# Mutating a nanobody against an F5/8 type C domain

The target was an F5/8 type C domain-containing protein from Percomorphaceae.

Target sequence: ILYKGDSCSVPLGMENGLIEDRRISASSVNSNWYFGAWSPFFARLNKQGAVNAWQAKYRDMKQWLQVELPDVMKITGIVTQGAKSLGKEMYVTTYTLKYSDNGIHWRDYAEDEDRPIFFGNTDNNEHVKNFIYPPIFSRFIRIIPRTWMGSITLRVELLGCNFE

Starting nanobody (numbered sequentially, like the target): QVQLQESGGGLVQAGGSLRLSCAVSGSNFIIAFTDWYRQAPGKQRELVASLDFDGDTNYADSVKGRFTITRDNAKNTVYLQMNSLKPEDTAVYYCHALVASLSNLDDVYEYWGQGTQVTVSS

Predicted starting complex, target first:
Amino acid sequence: ILYKGDSCSVPLGMENGLIEDRRISASSVNSNWYFGAWSPFFARLNKQGAVNAWQAKYRDMKQWLQVELPDVMKITGIVTQGAKSLGKEMYVTTYTLKYSDNGIHWRDYAEDEDRPIFFGNTDNNEHVKNFIYPPIFSRFIRIIPRTWMGSITLRVELLGCNFE
Amino acid sequence: QVQLQESGGGLVQAGGSLRLSCAVSGSNFIIAFTDWYRQAPGKQRELVASLDFDGDTNYADSVKGRFTITRDNAKNTVYLQMNSLKPEDTAVYYCHALVASLSNLDDVYEYWGQGTQVTVSS
Repeated sequence: ILYKGDSCSVPLGMENGLIEDRRISASSVNSNWYFGAWSPFFARLNKQGAVNAWQAKYRDMKQWLQVELPDVMKITGIVTQGAKSLGKEMYVTTYTLKYSDNGIHWRDYAEDEDRPIFFGNTDNNEHVKNFIYPPIFSRFIRIIPRTWMGSITLRVELLGCNFE
Repeated sequence: QVQLQESGGGLVQAGGSLRLSCAVSGSNFIIAFTDWYRQAPGKQRELVASLDFDGDTNYADSVKGRFTITRDNAKNTVYLQMNSLKPEDTAVYYCHALVASLSNLDDVYEYWGQGTQVTVSS
């Protein structure tokens, strides 16, 4: 039975820290001599500071940011942000998703058809929300940047709920 | 306030080498982006080499493999090592930089040096 106003769209814990730093990883991490590393655990929506996001070391389509949820969750949306450093705006403009139950074997979101490409950010700071419909039921999710401005740089929040 | 001062230009025979320096002076700043331009008589100013904050470089096709841009962060100095010089490299070389204030790292300002002459004799 479906009800109007499905409320399964609450933040799953990137911004508020419920998802611990150790659960956030990436394919690569850029660092610089002055500010240090753009570590994956900085990829939290609305994070402030001089180094306030994850940034990949390489600008290619092999990069990913991975979030391990504390439990299997119903994931219904994603909110992305870029960042700005030394006057340079940096953000992901399109991306795809992969998900996994065990962090080892990955499935493409919408694997039975052409993989849907999500339109991401067009500036360094505004939120862009995408619905994930049908929802993902998973413990692990990867964001796979496809196109970007400047460098591959992300802040993110996942939306969903427990599905017990 | 930030100033850029080039040095290292001069006269050199074809096949020789020169190293240009661009000293960035002032207080309370960090260099965000640097590049070198050159301008030969009667020609438009052209980009020669660039170096961003993360160390990524870009070179004009005409100098690729012969010129190398580097930076010494402790001295706030940018270098252009020019090897295998040709008469067509003769130009005034300009240092150009984007510089951020440490008071607000998103406030970035553009600065140009005065230029230094490079003359390559055949």

All structures and effects on binding were computed rather than measured, with each verdict resting on a model's assessment of the predicted interface.

## F53H/D54F/L102F

In the nanobody's CDR2, F53 lay against target N32, W33, Y34, F35 and L86, and D54 hydrogen-bonded to target N30. In CDR3, L102 only grazed target Y34. When all three were replaced, predicted binding was reduced, and the starting nanobody remained the parent sequence. The variant could not be placed reliably on the target. A more polar ring at 53 or the loss of side-chain hydrogen bonding at 54 may have contributed.

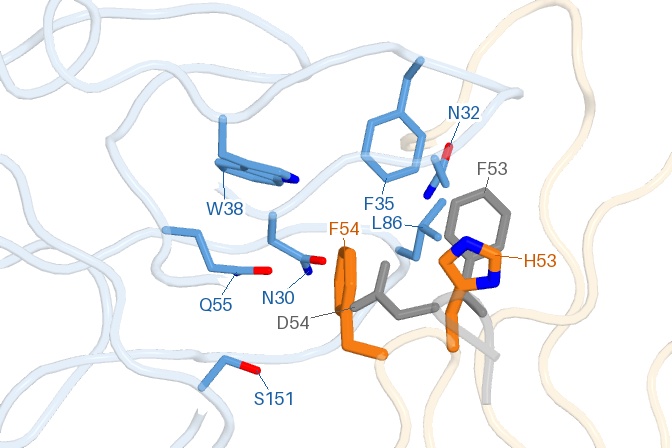
F53H and D54F, with old side chains in gray, new ones in orange, and target residues including N30, N32, F35 and L86 in blue. Dashes in these pictures mark polar contacts in a single prediction; a bond that most other predictions lack is treated as absent in the text.

## I30L

I30 in CDR1 touched the aromatic target residues W33 and Y34. Changing it to its isomer leucine improved predicted binding, and this design became the parent sequence. L30 kept those contacts and also reached target F35 and L86. Moving the branch one carbon farther from the backbone probably let the side chain fit this hydrophobic patch more fully.

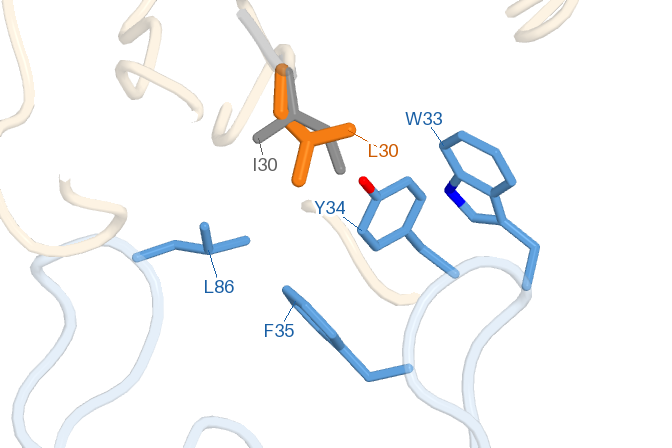
I30L beside target W33, Y34, F35 and L86.

## D54N

Binder D54, the hydrogen-bond partner of target N30, was exchanged for its neutral amide. The design was predicted to bind worse and was set aside. Its position on the target was uncertain, so no contacts explained the loss, although the carboxylate may have been the better partner in this version of CDR2.

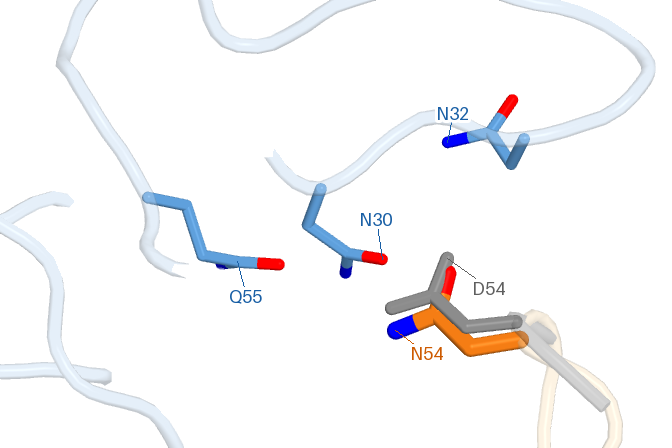
D54N with target N30, N32 and Q55.

## F53W

Tryptophan replaced binder F53, which sat against target residues N32 through F35 and L86. The predicted effect was strongly negative, and no dependable binding arrangement emerged. The indole may have been too large for the space that the phenyl ring occupied.

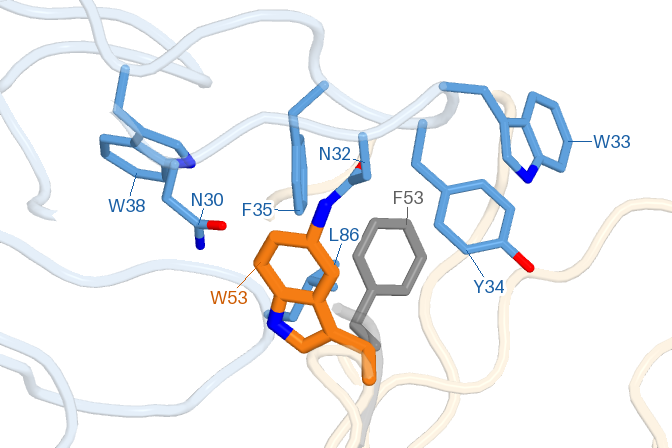
F53W among target residues including N32, W33, Y34, F35 and L86.

## D56M

D56 in CDR2 formed a salt bridge with target R59. With methionine in its place, predicted binding was essentially unchanged, and the parent sequence was kept. M56 made no persistent contact with the target, suggesting that the salt bridge had added little. Exposed ion pairs often barely repay the cost of displacing water.

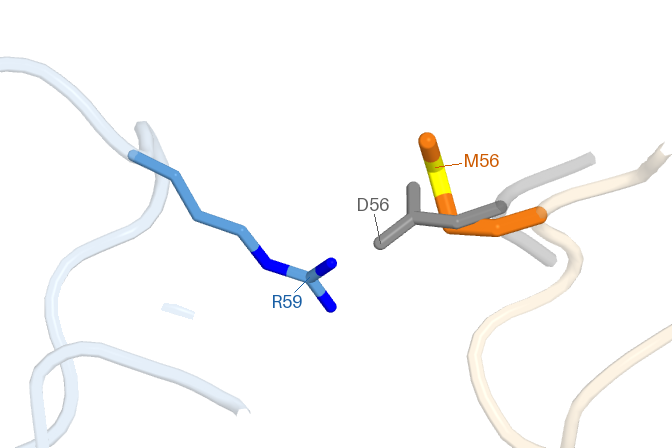
D56M and target R59.

## L30V/D54N/D106P

This design altered binder L30 on the hydrophobic patch, D54 beside target N30, and the CDR3 residue D106, which skimmed target K84 through G87. It was expected to be a much weaker binder, and its placement was unresolved. D54N had already been unfavorable alone, while valine may have shortened the reach into the patch and proline may have constrained CDR3. Their shares could not be separated.

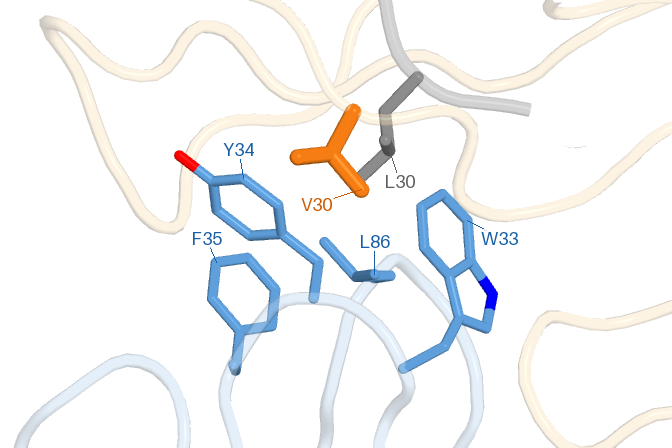
L30V with target W33, Y34, F35 and L86.

## F53Y

A hydroxyl was added to binder F53, the ring contacting target N32 and the hydrophobic patch. Predicted binding fell sharply, leaving no trustworthy model of the contacts. As with tryptophan, extra bulk was a plausible cause, and the hydroxyl may also have been buried without a hydrogen-bond partner.

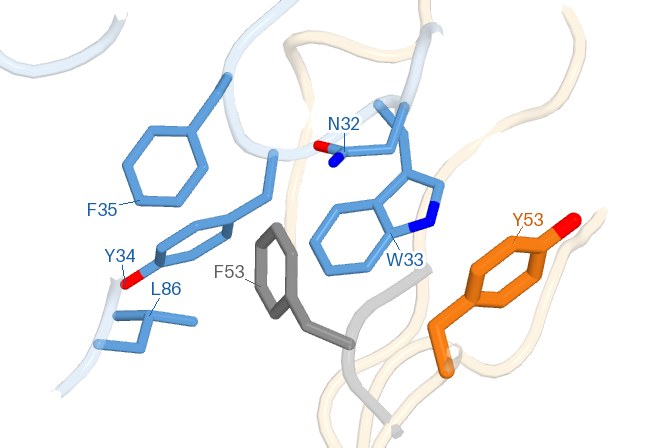
F53Y alongside target N32, W33, Y34, F35 and L86.

## F53I/A100T/D106N

Binder F53 on the hydrophobic patch was mutated together with two CDR3 residues: A100, in marginal contact with target L86, and D106, at the edge of target K84 through G87. The result was a far poorer predicted binder. With no settled orientation on the target, this design alone could not show which mutation was responsible.

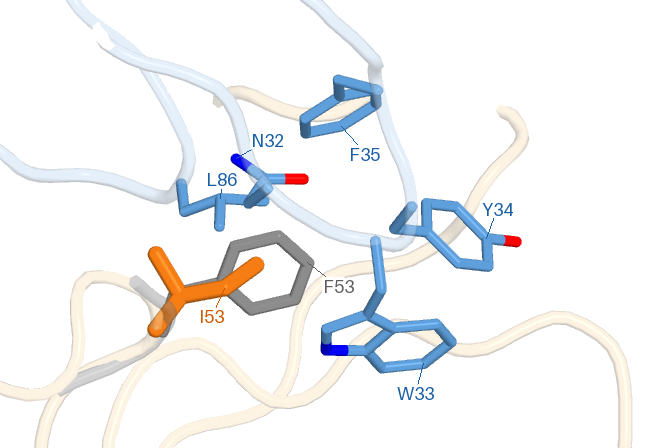
F53I with target N32 through F35 and L86.

## D54Y

Tyrosine took the place of binder D54, which hydrogen-bonded to target N30. The design was predicted to bind much worse, and its contacts could not be assigned. A bulky ring probably suited this polar site poorly, in keeping with the earlier design containing D54F.

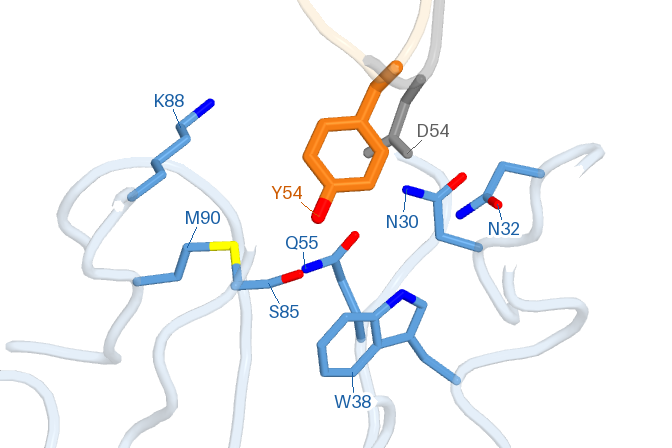
D54Y amid target residues including N30, N32, W38 and S85.

## L30M/F53Y/D54Y

Both tyrosine mutations were combined with methionine at binder position 30, altering the side chains at the hydrophobic patch and at target N30. Predicted binding was greatly reduced, and the complex was poorly defined. Each tyrosine had caused a large loss alone, so little could be learned about methionine.

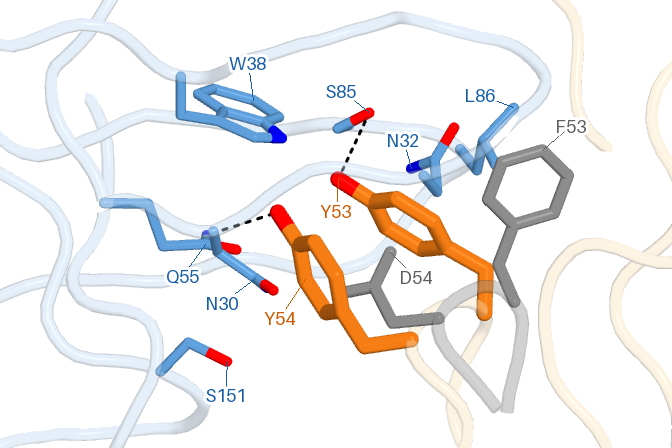
F53Y and D54Y with target residues including N30, N32, W38 and L86.

## L30T/L105I/D106N

Binder L30 and the CDR3 residue L105 both contacted target F35 and L86, while D106 brushed the stretch around target L86. Mutating all three had a large negative predicted effect, with no reliable placement. Threonine and isoleucine both branch next to the backbone and may have fitted the patch less well than leucine, though D106N could also have contributed.

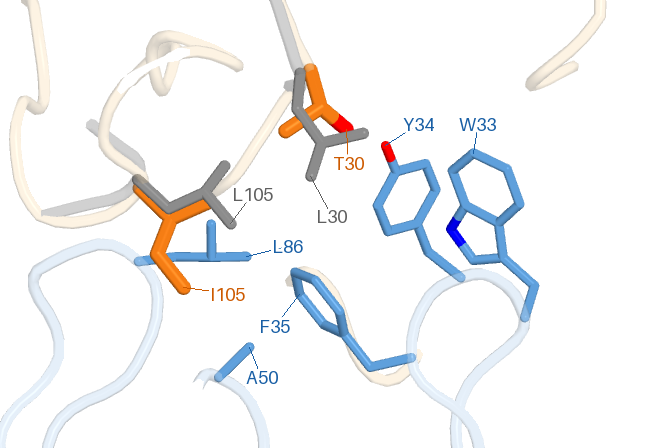
L30T and L105I, with the variant laid onto the earlier design's pose, near target W33, Y34, F35, A50 and L86.

## F53I

Isoleucine alone now replaced binder F53 against target N32 through F35 and L86. Predicted binding stayed about the same, and the parent sequence retained phenylalanine. I53 still met target N32, F35 and L86 but lost W33 and Y34. The position therefore seemed to need a nonpolar group of limited size, whether aromatic or not. The loss with F53I/A100T/D106N presumably involved one or both CDR3 mutations.

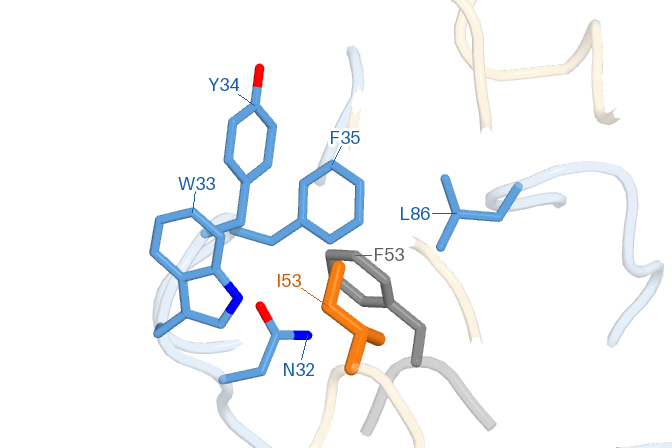
F53I next to target N32, W33, Y34, F35 and L86.

## D54N/D56W/N58D

Three CDR2 residues changed together: D54, bonded to target N30; D56, paired with target R59; and N58, which had no lasting target contact. The design was expected to be a stronger binder and became the parent sequence.

N54 made a backbone hydrogen bond with target N30 and hydrogen-bonded to target N32, W38 and S85, also resting against W38. W56 spread across target N30, Q55, K57, Y58, R59 and S151, with a hydrogen bond to Q55. D58 took over the salt bridge to target R59.

Elsewhere, binder D52 came against target K88, binder T57 gained a backbone hydrogen bond with target R59, and framework N73 hydrogen-bonded to target W33. Binder V108 lost its contact with target L86.

Moving the negative charge to 58 plausibly preserved the pairing with arginine while freeing 56 to cover more surface. Since D54N alone had been unfavorable, its new bonds probably depended on its neighbors, and no single mutation could take the credit.

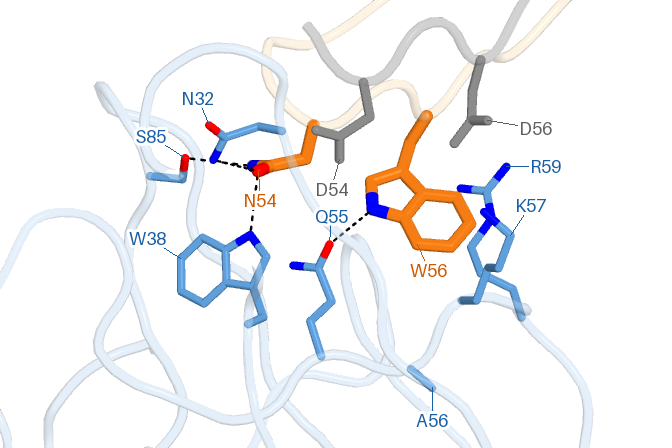
D56W and D54N with target N32, W38, Q55, A56, K57, R59 and S85.

## L30E

Glutamate replaced binder L30, which lay against target W33, Y34, F35 and L86. Predicted binding dropped steeply, and the nanobody had no well-defined position. The likely cost was stripping water from a carboxylate in a nonpolar patch that offered no countercharge.

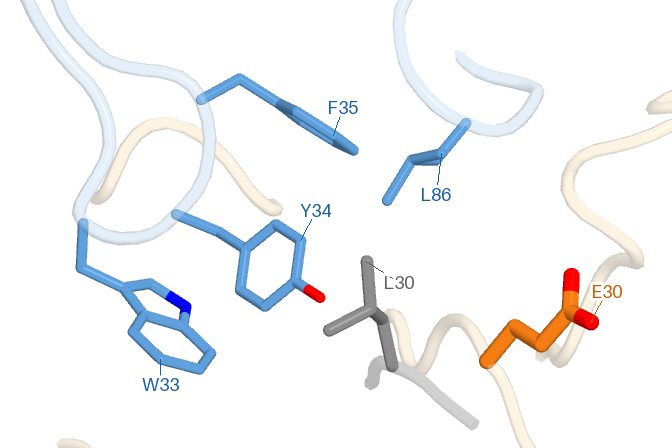
L30E, with the variant laid onto the earlier design's pose, beside target W33, Y34, F35 and L86.

## L30I

Binder L30, on the same patch, was returned to the original isoleucine. This made a much poorer predicted binder, with no dependable contacts to inspect. The result agreed with the earlier preference for leucine and suggested that shape mattered as well as hydrophobicity, perhaps more so with the remodelled CDR2.

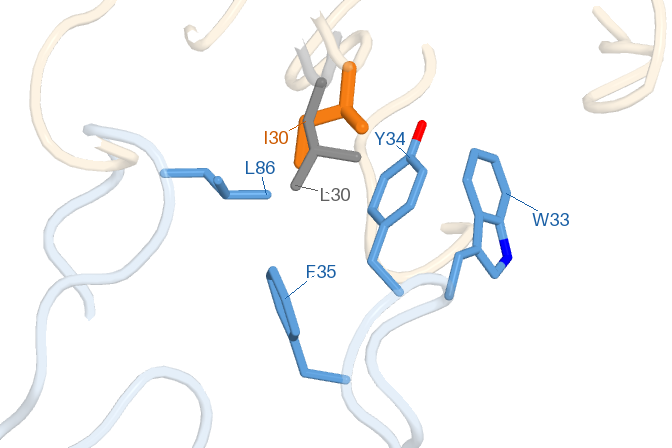
L30I with target W33, Y34, F35 and L86.

## L102G

L102 in CDR3, which by now rested against target Y34, was cut back to glycine. The predicted effect was negative, and leucine was kept. G102 had no consistent target contact, and binder L105 also lost its hold on target F35 and L86. Glycine may have both removed a hydrophobic contact and loosened the loop.

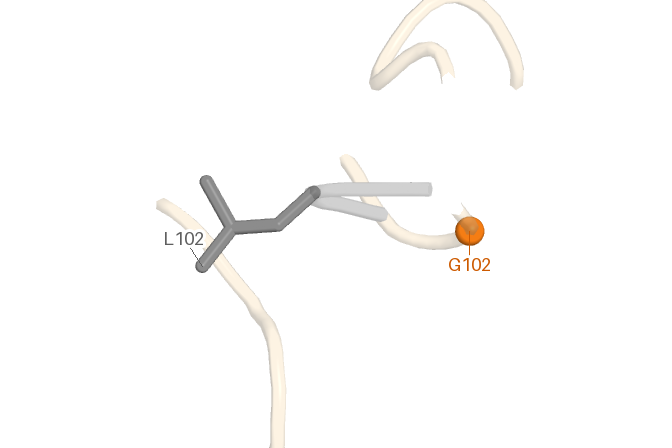
L102G, with the old binder laid onto the new pose and no target residue close enough to be drawn.

## F33S

Binder F33 in CDR1, which made no sustained contact with the target, became serine. Predicted binding was improved, and the mutation was carried forward. S33 did not engage the target either, so direct contacts did not explain the gain. A smaller side chain may have helped neighboring loops settle.

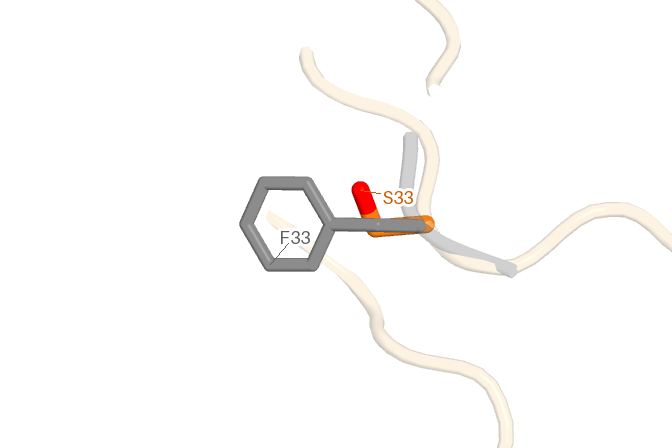
F33S, with no target residue near enough to be drawn.

## The final design and what the predictions favor

The best design carried I30L/F33S/D54N/D56W/N58D. It was predicted to bind far better than the starting nanobody, and its interface was modelled with confidence.

Final sequence: QVQLQESGGGLVQAGGSLRLSCAVSGSNFLIASTDWYRQAPGKQRELVASLDFNGWTDYADSVKGRFTITRDNAKNTVYLQMNSLKPEDTAVYYCHALVASLSNLDDVYEYWGQGTQVTVSS

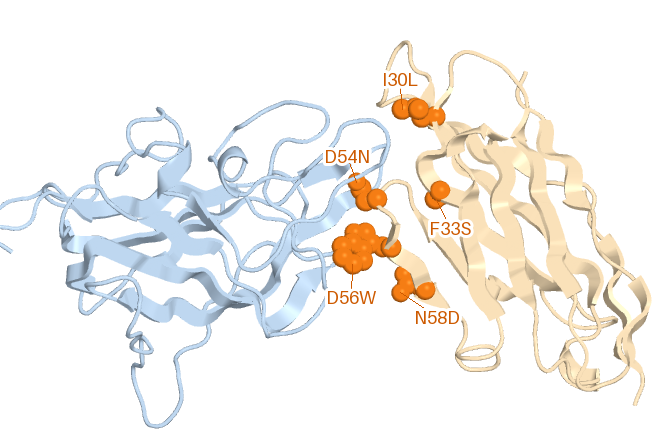
The whole final complex, with the target in pale blue, the binder in pale orange, and side chains that differ from the start as orange spheres.

The predictions favored closely fitting nonpolar side chains over target W33, Y34, F35 and L86. That meant leucine at binder position 30 and phenylalanine at 53, where isoleucine was also tolerated in an earlier parent sequence. Binder A32, A100, L102 and L105 completed the cover, and framework N73 hydrogen-bonded to target W33.

On the neighboring, more polar surface, they favored N54, W56 and D58 in the binder as a set: a small amide for hydrogen bonds, a broad ring beside target Q55 and K57 through R59, and an acid for target R59. Binder D52 formed a further salt bridge with target K88 in the final model. Serine was preferred to phenylalanine at binder position 33, apparently for indirect reasons.

In the binder, the predictions argued against glutamate or branching next to the backbone at 30, rings larger than phenylalanine's at 53, aromatic residues at 54, D54N without its accompanying CDR2 mutations, and glycine at 102.